A protein surface that mixes greasy and polar side chains poses a double problem: a binder must cover the hydrocarbon without leaving buried amides and charges short of partners. The site here, on a YqcC-like domain-containing protein from Paraglaciecola, is such a surface, mostly helical with some loop. The binder is a nanobody, with binding loops CDR1, CDR2 and CDR3. Every structure and outcome below is a computer prediction, untested at the bench.

Target: MPCSASEVQVLKLLSQLTVALKTAEQWSSSPPSLWAMQSELPFACDRLGFAQWLQFIFIPKMNELLQEEKPLPTRMALMPMALEWAKEYTTGQPTREPVLEVLAQIDLQFSGAE

Starting nanobody: QVQLVESGGGSVQAGGSLRLSCAASGQTSKIFIMGWFRQAPGKEREGVAALATVLGDTYYADSVKGRFTVSLDNAKNTVYLQMNSLKPEDTALYYCAATKNVYYDALDPSYYDYWGQGTQVTVSA

In silico complex, binder last:
Amino acid sequence: MPCSASEVQVLKLLSQLTVALKTAEQWSSSPPSLWAMQSELPFACDRLGFAQWLQFIFIPKMNELLQEEKPLPTRMALMPMALEWAKEYTTGQPTREPVLEVLAQIDLQFSGAE
Amino acid sequence: QVQLVESGGGSVQAGGSLRLSCAASGQTSKIFIMGWFRQAPGKEREGVAALATVLGDTYYADSVKGRFTVSLDNAKNTVYLQMNSLKPEDTALYYCAATKNVYYDALDPSYYDYWGQGTQVTVSA
């Protein structure tokens, strides 16, 4: 089961993101419509919520990179959209802060910044 | 593209032990989790135990905690299920499964892409 140290860290962060989304009750039990999955805008912002984009587009795409042994991205900026998404919080929902914490670490891992 | 072959099934009296093996072959790089599932006649397939092969985490159904242990031999690409204190209720066809997906529910069979043919475990009273 050989993975580079960088790939192991990416796997850990993606696993943590999945757990964080589930704990925040932001993990959907069924996929979005075919129409929604065909958005061509950044983050599918016209058709998907940000949590749906993470679950159904971002995480599967990152899994492909791990499987294909291609170079990992050197730039990523999820936090601007994540901060906007966090403003949608409503009373009675679990906090989204754990999701933001993982996304910040993902941005750091892929953006070359520390 | 991944082949899974189970072995080690058989018949045993209640209270006994068995050790199942699942050898993975083919394109086995980047398998992220391997799991054991079982199906008794007339029942739905259920998760028994699983192991995250890179991260090391293990998962167990409540009905088997403390009795079953999942482990991995990386050199042989083989996962094991040590089953102790067996009960007649453990009688089932046991399947090995694997996925290359990072997003899984370890005991939910719908997250697994590769499946073995199964090995029978029969526990007599």

Numbering runs sequentially along each chain, not by an antibody scheme. Swapped residues are always the binder's, and the residues they touch are the target's. Each mutant is built from, and compared with, the best design so far.

The first mutant puts isoleucine in place of both Val54 and Leu55 in CDR2, and phenylalanine in place of Tyr103 in CDR3. Val54 rests on the target's Val8 and Leu11, Leu55 on Leu11 and Lys12, and Tyr103 on Trp27, Ile59 and Pro60. Predicted affinity falls sharply, and no reliable pose emerges. Even conservative swaps alter branching or remove a hydroxyl, though which matters here is unknown.

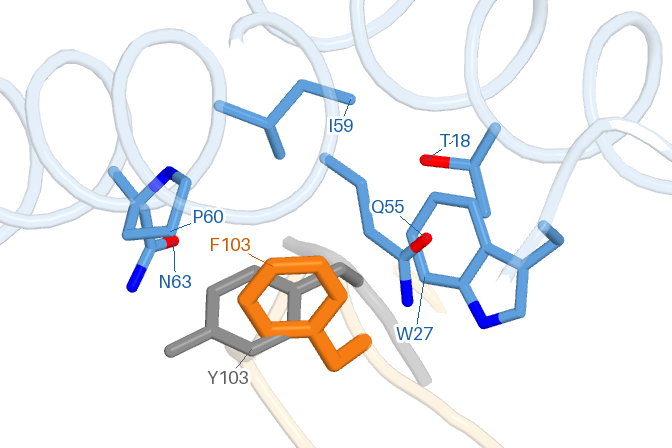
Phenylalanine in place of Tyr103 near Trp27, Ile59 and Pro60, with the old side chain gray, the new one orange and the target's residues blue. These views use one predicted model apiece and draw its polar contacts as dashes; the discussion ignores those that don't recur across predictions.

Next comes glutamine in place of Val54 alone, changing the contact with Val8 and Leu11. Computed binding is about the same, and the swap is not kept. Gln54 still touches Leu11 and reaches Cys3, hydrogen bonding to its backbone, while the binder's Tyr103 loses Ile59 and Pro60. Gains and losses may cancel.

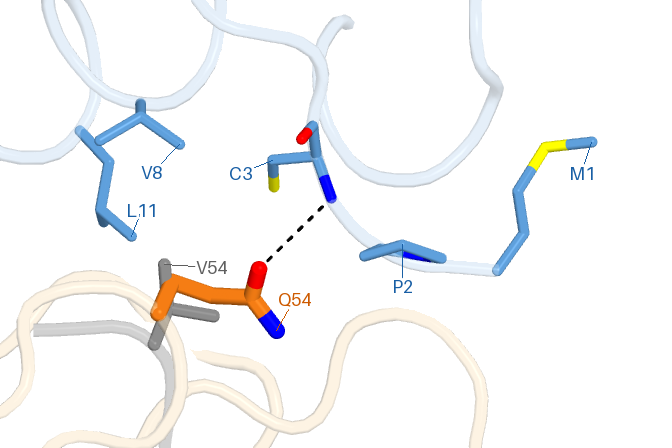
Glutamine in place of Val54, with the target's Cys3, Val8 and Leu11.

Tyrosine goes in place of both Lys30 and Ile31 in CDR1, with phenylalanine in place of Leu55, the neighbor of Leu11 and Lys12. Ile31 has no steady contact, but Lys30 forms a salt bridge with Glu7, lies against Cys3 and Gln67, and hydrogen bonds to Leu66 and Gln67. This mutant is a far poorer predicted binder, with no dependable pose. Lost charge pairing and added bulk are both plausible causes.

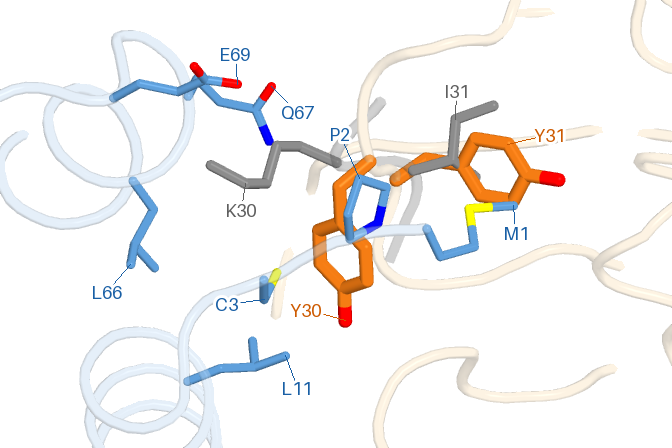
Tyrosine in place of Lys30 and Ile31, overlaid on the earlier pose near Cys3, Leu66 and Gln67.

Another CDR1 mutant has glutamine in place of Ser29, aspartate in place of Lys30 and leucine in place of Phe32. Ser29 grazes Gln67 and Glu69, Lys30 pairs with Glu7, and Phe32 covers Leu11 and Leu66. Computed binding goes down steeply, leaving the pose unresolved. Aspartate would bring negative charge toward the target's glutamates, and leucine offers less surface than a ring.

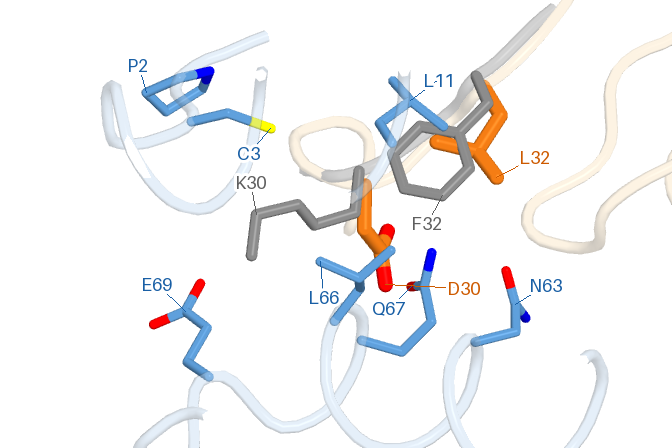
Aspartate in place of Lys30 and leucine in place of Phe32, overlaid on the earlier pose near Leu11, Leu66 and Glu69.

Now take tyrosine in place of Ile31, serine in place of Lys100 and isoleucine in place of Tyr103. Ile31 lacks a steady partner, Lys100 touches Gln67 and bonds through its backbone to Asn63 and Gln67, and Tyr103 lies on Trp27, Ile59 and Pro60. The mutant badly underperforms in silico and cannot be placed with confidence. Serine could keep the backbone bonds, so lost side-chain packing is a likelier suspect.

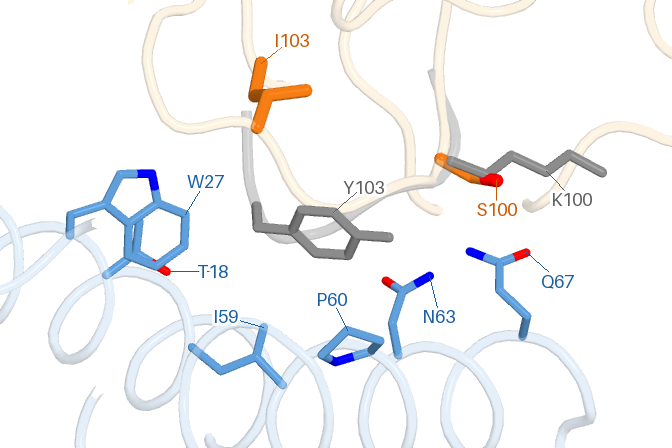
Isoleucine in place of Tyr103 and serine in place of Lys100, overlaid on the earlier pose near Trp27, Ile59 and Gln67.

Asparagine in place of Phe32 comes with serine in place of Thr53 and tyrosine in place of Asp105. Phe32 covers Leu11 and Leu66, Thr53 has no regular contact, and Asp105 only brushes Lys22. Predicted affinity falls a long way, and no trustworthy pose remains. A small amide is probably poor cover for leucines, although the other swaps may contribute.

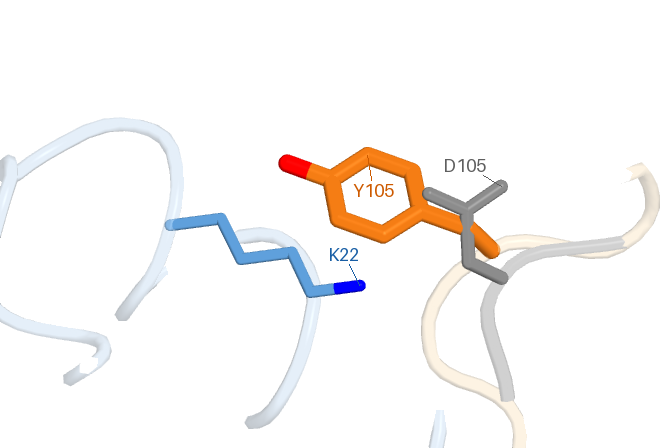
Tyrosine in place of Asp105, overlaid on the earlier pose beside the target's Lys22.

Within CDR3, alanine goes in place of Val102, histidine in place of Tyr103 and tyrosine in place of Asp105. Val102 sits against Leu11, Leu14 and Asn63, with a backbone hydrogen bond to Asn63; Tyr103 meets Trp27, Ile59 and Pro60, and Asp105 skims Lys22. The result is a much poorer predicted binder of uncertain pose. Alanine and histidine may leave too little hydrocarbon on this nonpolar patch.

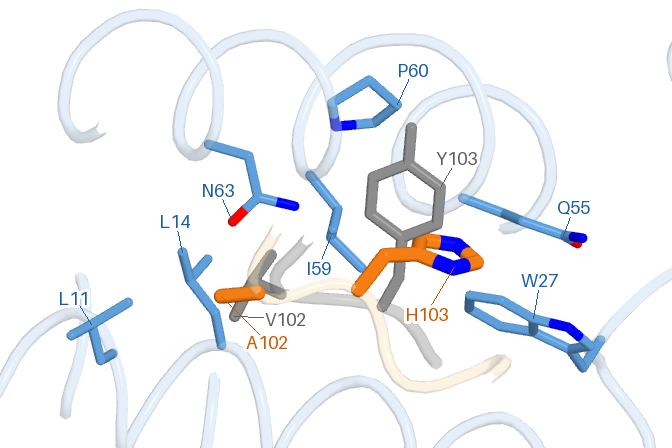
Alanine in place of Val102 and histidine in place of Tyr103, with Leu11, Leu14, Trp27 and Ile59.

The same loop takes phenylalanine in place of both Asn101 and Val102, and aspartate in place of Tyr103. Asn101 just reaches Asn63, while the other two occupy the patch from Leu11 and Leu14 to Ile59 and Pro60. Computed binding goes down heavily, without a credible pose. A carboxylate against hydrocarbon is likely costly, and could mask whatever the new rings do.

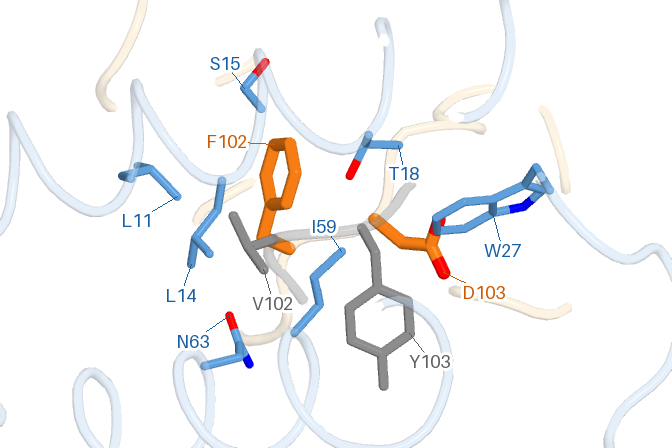
Phenylalanine in place of Val102 and aspartate in place of Tyr103, with Leu11, Leu14, Trp27 and Ile59.

Consider glutamate in place of Asn101, isoleucine in place of Ala106 and leucine in place of Tyr111. Asn101 grazes Asn63, Ala106 holds no contact, and Tyr111 grazes Trp27. This mutant underperforms in silico by a wide margin and finds no settled pose. Such light contacts do not explain the loss; perhaps these residues support the shape of CDR3.

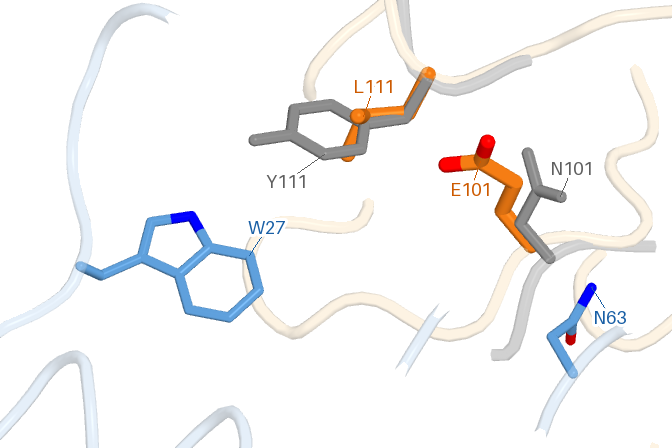
Glutamate in place of Asn101 and leucine in place of Tyr111, overlaid on the earlier pose near Trp27 and Asn63.

Arginine in place of Lys30, leucine in place of Val102 and phenylalanine in place of Tyr103 alter the partners of Glu7, the Leu11 and Leu14 pair, and Trp27, respectively. Predicted affinity falls steeply, and the pose is unreliable. Each swap keeps its chemical class, so exact shape or the tyrosine hydroxyl may matter.

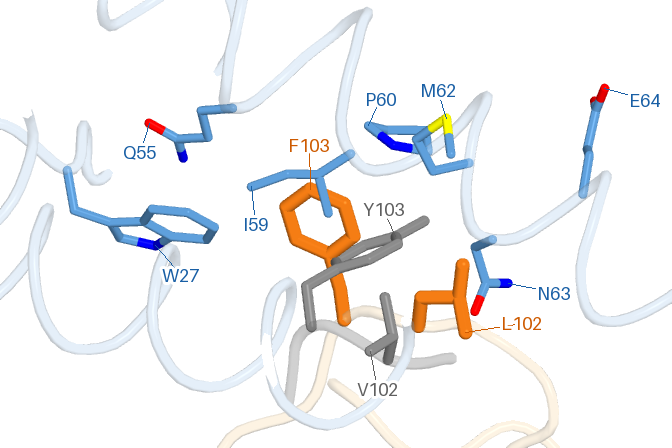
Phenylalanine in place of Tyr103 and leucine in place of Val102, overlaid on the earlier pose near Trp27, Ile59 and Asn63.

Isoleucine in place of Tyr103 now appears alone, at the contact with Trp27, Ile59 and Pro60. Computed binding goes down drastically, again with no firm pose. Here one swap is responsible: hydrophobicity is evidently not enough, and the site probably favors tyrosine's long, flat, polar-tipped shape.

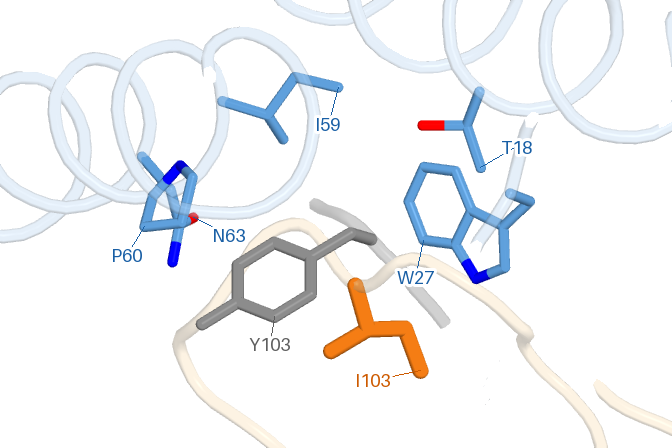
Isoleucine in place of Tyr103, with the target's Trp27, Ile59 and Pro60.

The next mutant combines glutamine in place of Val54, phenylalanine in place of Val102 and asparagine in place of Tyr104. Val54 touches Val8 and Leu11, Val102 touches Leu11, Leu14 and Asn63, and Tyr104 skims Lys22. Predicted affinity rises, and all three swaps carry forward into the new best design so far. Phe102 keeps valine's contacts and adds Ser15 and Ile59. Gln54 lies on Cys3 and Leu11, Asn104 brushes Trp27, and the binder's Phe32 gains Cys3. Fuller packing between the target's helices by Phe102 is an attractive explanation, but no mutant isolates it.

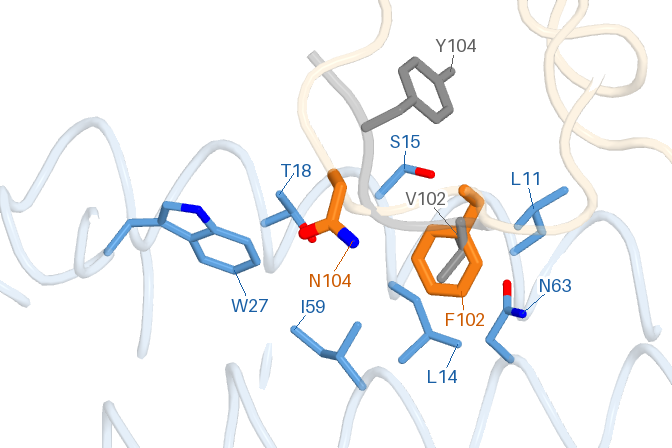
Phenylalanine in place of Val102 and asparagine in place of Tyr104, with Leu11, Leu14, Ser15, Trp27 and Ile59.

On this background, valine goes in place of Ser29, which now touches Met1 and hydrogen bonds to its backbone. The mutant outperforms in silico and becomes the best design so far. Val29 itself only grazes Gln67, while the binder's Lys30 picks up Met1 and Lys100 stops packing against Gln67. The contacts do not explain the gain; branched valine might steady CDR1.

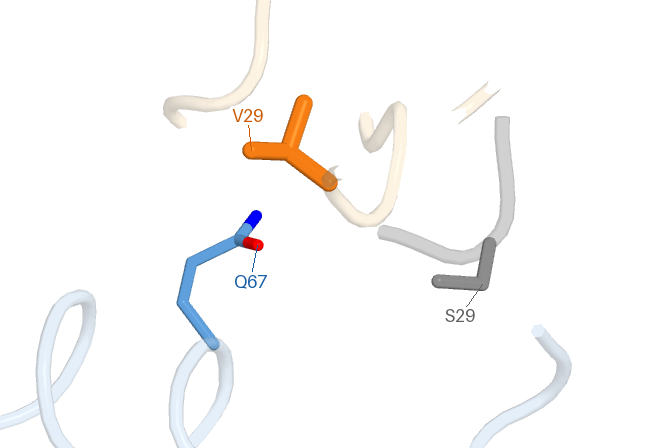
Valine in place of Ser29 beside the target's Gln67, with the old binder overlaid on the new pose.

Glutamine in place of Phe32 is joined by alanine in place of Asn101 and leucine in place of Phe102. Phe32 now covers Cys3, Leu11, Asn63 and Leu66, Asn101 hydrogen bonds to Asn63, and Phe102 spans Leu11, Leu14, Ile59 and Asn63. This is a far poorer predicted binder, lacking a convincing pose. Removing both rings and an amide probably strips the center of the interface.

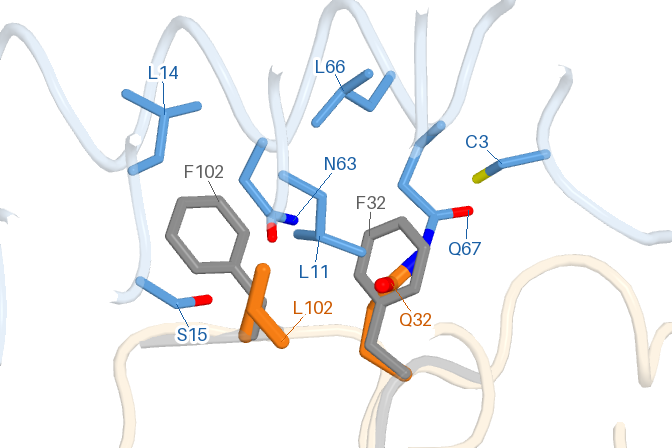
Leucine in place of Phe102 and glutamine in place of Phe32, overlaid on the earlier pose near Leu11, Leu14 and Leu66.

Then come methionine in place of Leu55, glutamate in place of Asn101 and tyrosine in place of Phe102. The old residues meet Leu11 and Lys12, Asn63, and the hollow between Leu14 and Ile59, respectively. Computed binding goes down sharply, and the pose is in doubt. Glutamate cannot donate a side-chain hydrogen bond as asparagine can, and tyrosine may bury an unpaired hydroxyl.

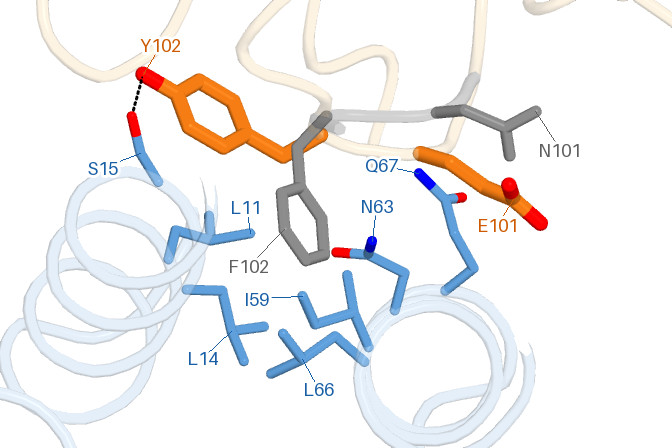
Tyrosine in place of Phe102 and glutamate in place of Asn101, with Leu11, Leu14, Ile59 and Asn63.

Tyrosine in place of Phe32 accompanies valine in place of both Gln54 and Phe102. All three old residues touch Leu11; Phe32 also reaches Cys3, Asn63 and Leu66, Gln54 bonds to the Cys3 backbone, and Phe102 reaches Leu14, Ile59 and Asn63. Predicted affinity falls greatly. A pose survives, but the new side chains pack only on Leu11, with Val102 keeping its backbone bond to Asn63. The binder's Tyr103 trades Asn63 for Thr18 and Trp27. Thinner packing probably explains the loss, though it cannot be pinned on one swap.

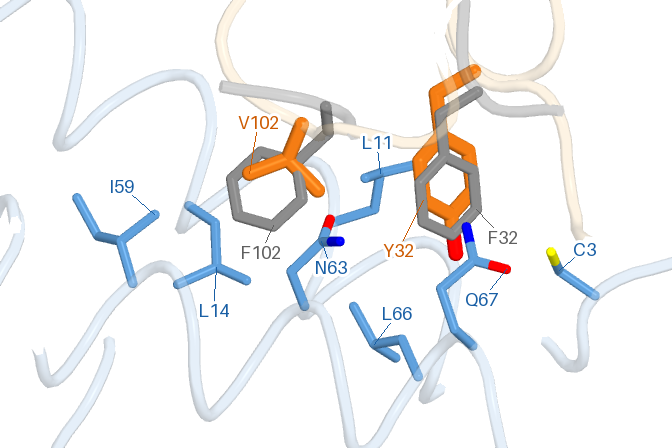
Valine in place of Phe102 and tyrosine in place of Phe32, with Cys3, Leu11, Leu14 and Leu66.

Tyrosine in place of Phe32 is also tried with arginine in place of both Lys100 and Tyr103. Phe32 covers the patch around Leu11 and Leu66, the Lys100 backbone bonds to Asn63 and Gln67, and Tyr103 now rests on Ile59, Pro60 and Asn63. The mutant underperforms severely in silico, with no clear pose. A new charge and a hydroxyl on largely nonpolar surfaces are plausible culprits.

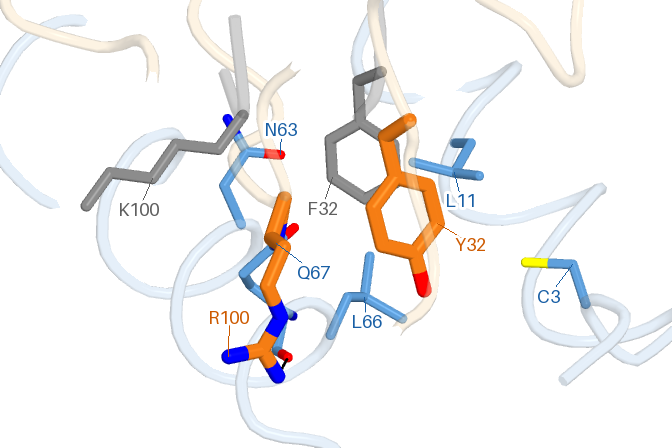
Tyrosine in place of Phe32 and arginine in place of Lys100, with Leu11, Asn63, Leu66 and Gln67.

The best design overall carries Val29, Gln54, Phe102 and Asn104. It is a far better predicted binder than the start, although its modelled interface is only moderately confident.

Its sequence: QVQLVESGGGSVQAGGSLRLSCAASGQTVKIFIMGWFRQAPGKEREGVAALATQLGDTYYADSVKGRFTVSLDNAKNTVYLQMNSLKPEDTALYYCAATKNFYNDALDPSYYDYWGQGTQVTVSA

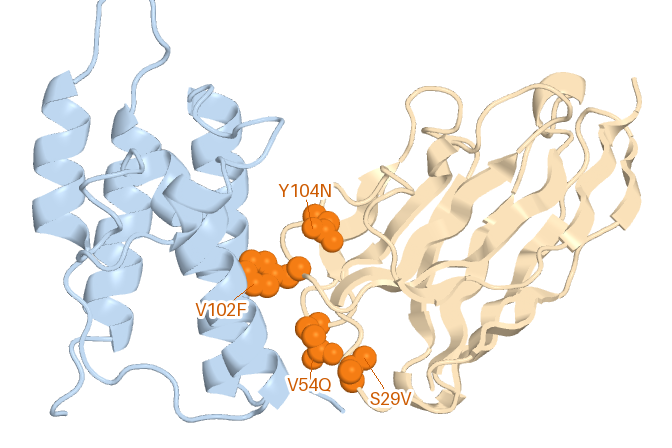
The whole final complex, target pale blue and binder pale orange, with side chains that differ from the start as orange spheres.

For this target, the predictions favor a nonpolar core with well-matched polar edges. The binder's Phe32 and Phe102 cover the target's Leu11, Leu14, Ile59 and Leu66, Leu55 lies on Leu11 and Lys12, and Tyr103 rests on Ile59 and Pro60. Around them, Lys30 pairs with Glu7 and Glu69, Gln54 bonds to the Cys3 backbone, and the Asn101 amide and the backbone of Lys100 and Phe102 engage Asn63, with Lys100 also holding Gln67. Valine is favored over serine at binder position 29, despite little direct contact. The predictions argue against replacing Tyr103, shrinking the central phenylalanines or making them polar, and putting acids at positions 30 or 101. Of these cautions, only the one for Tyr103 is backed by a single swap; the rest are inferred from combinations.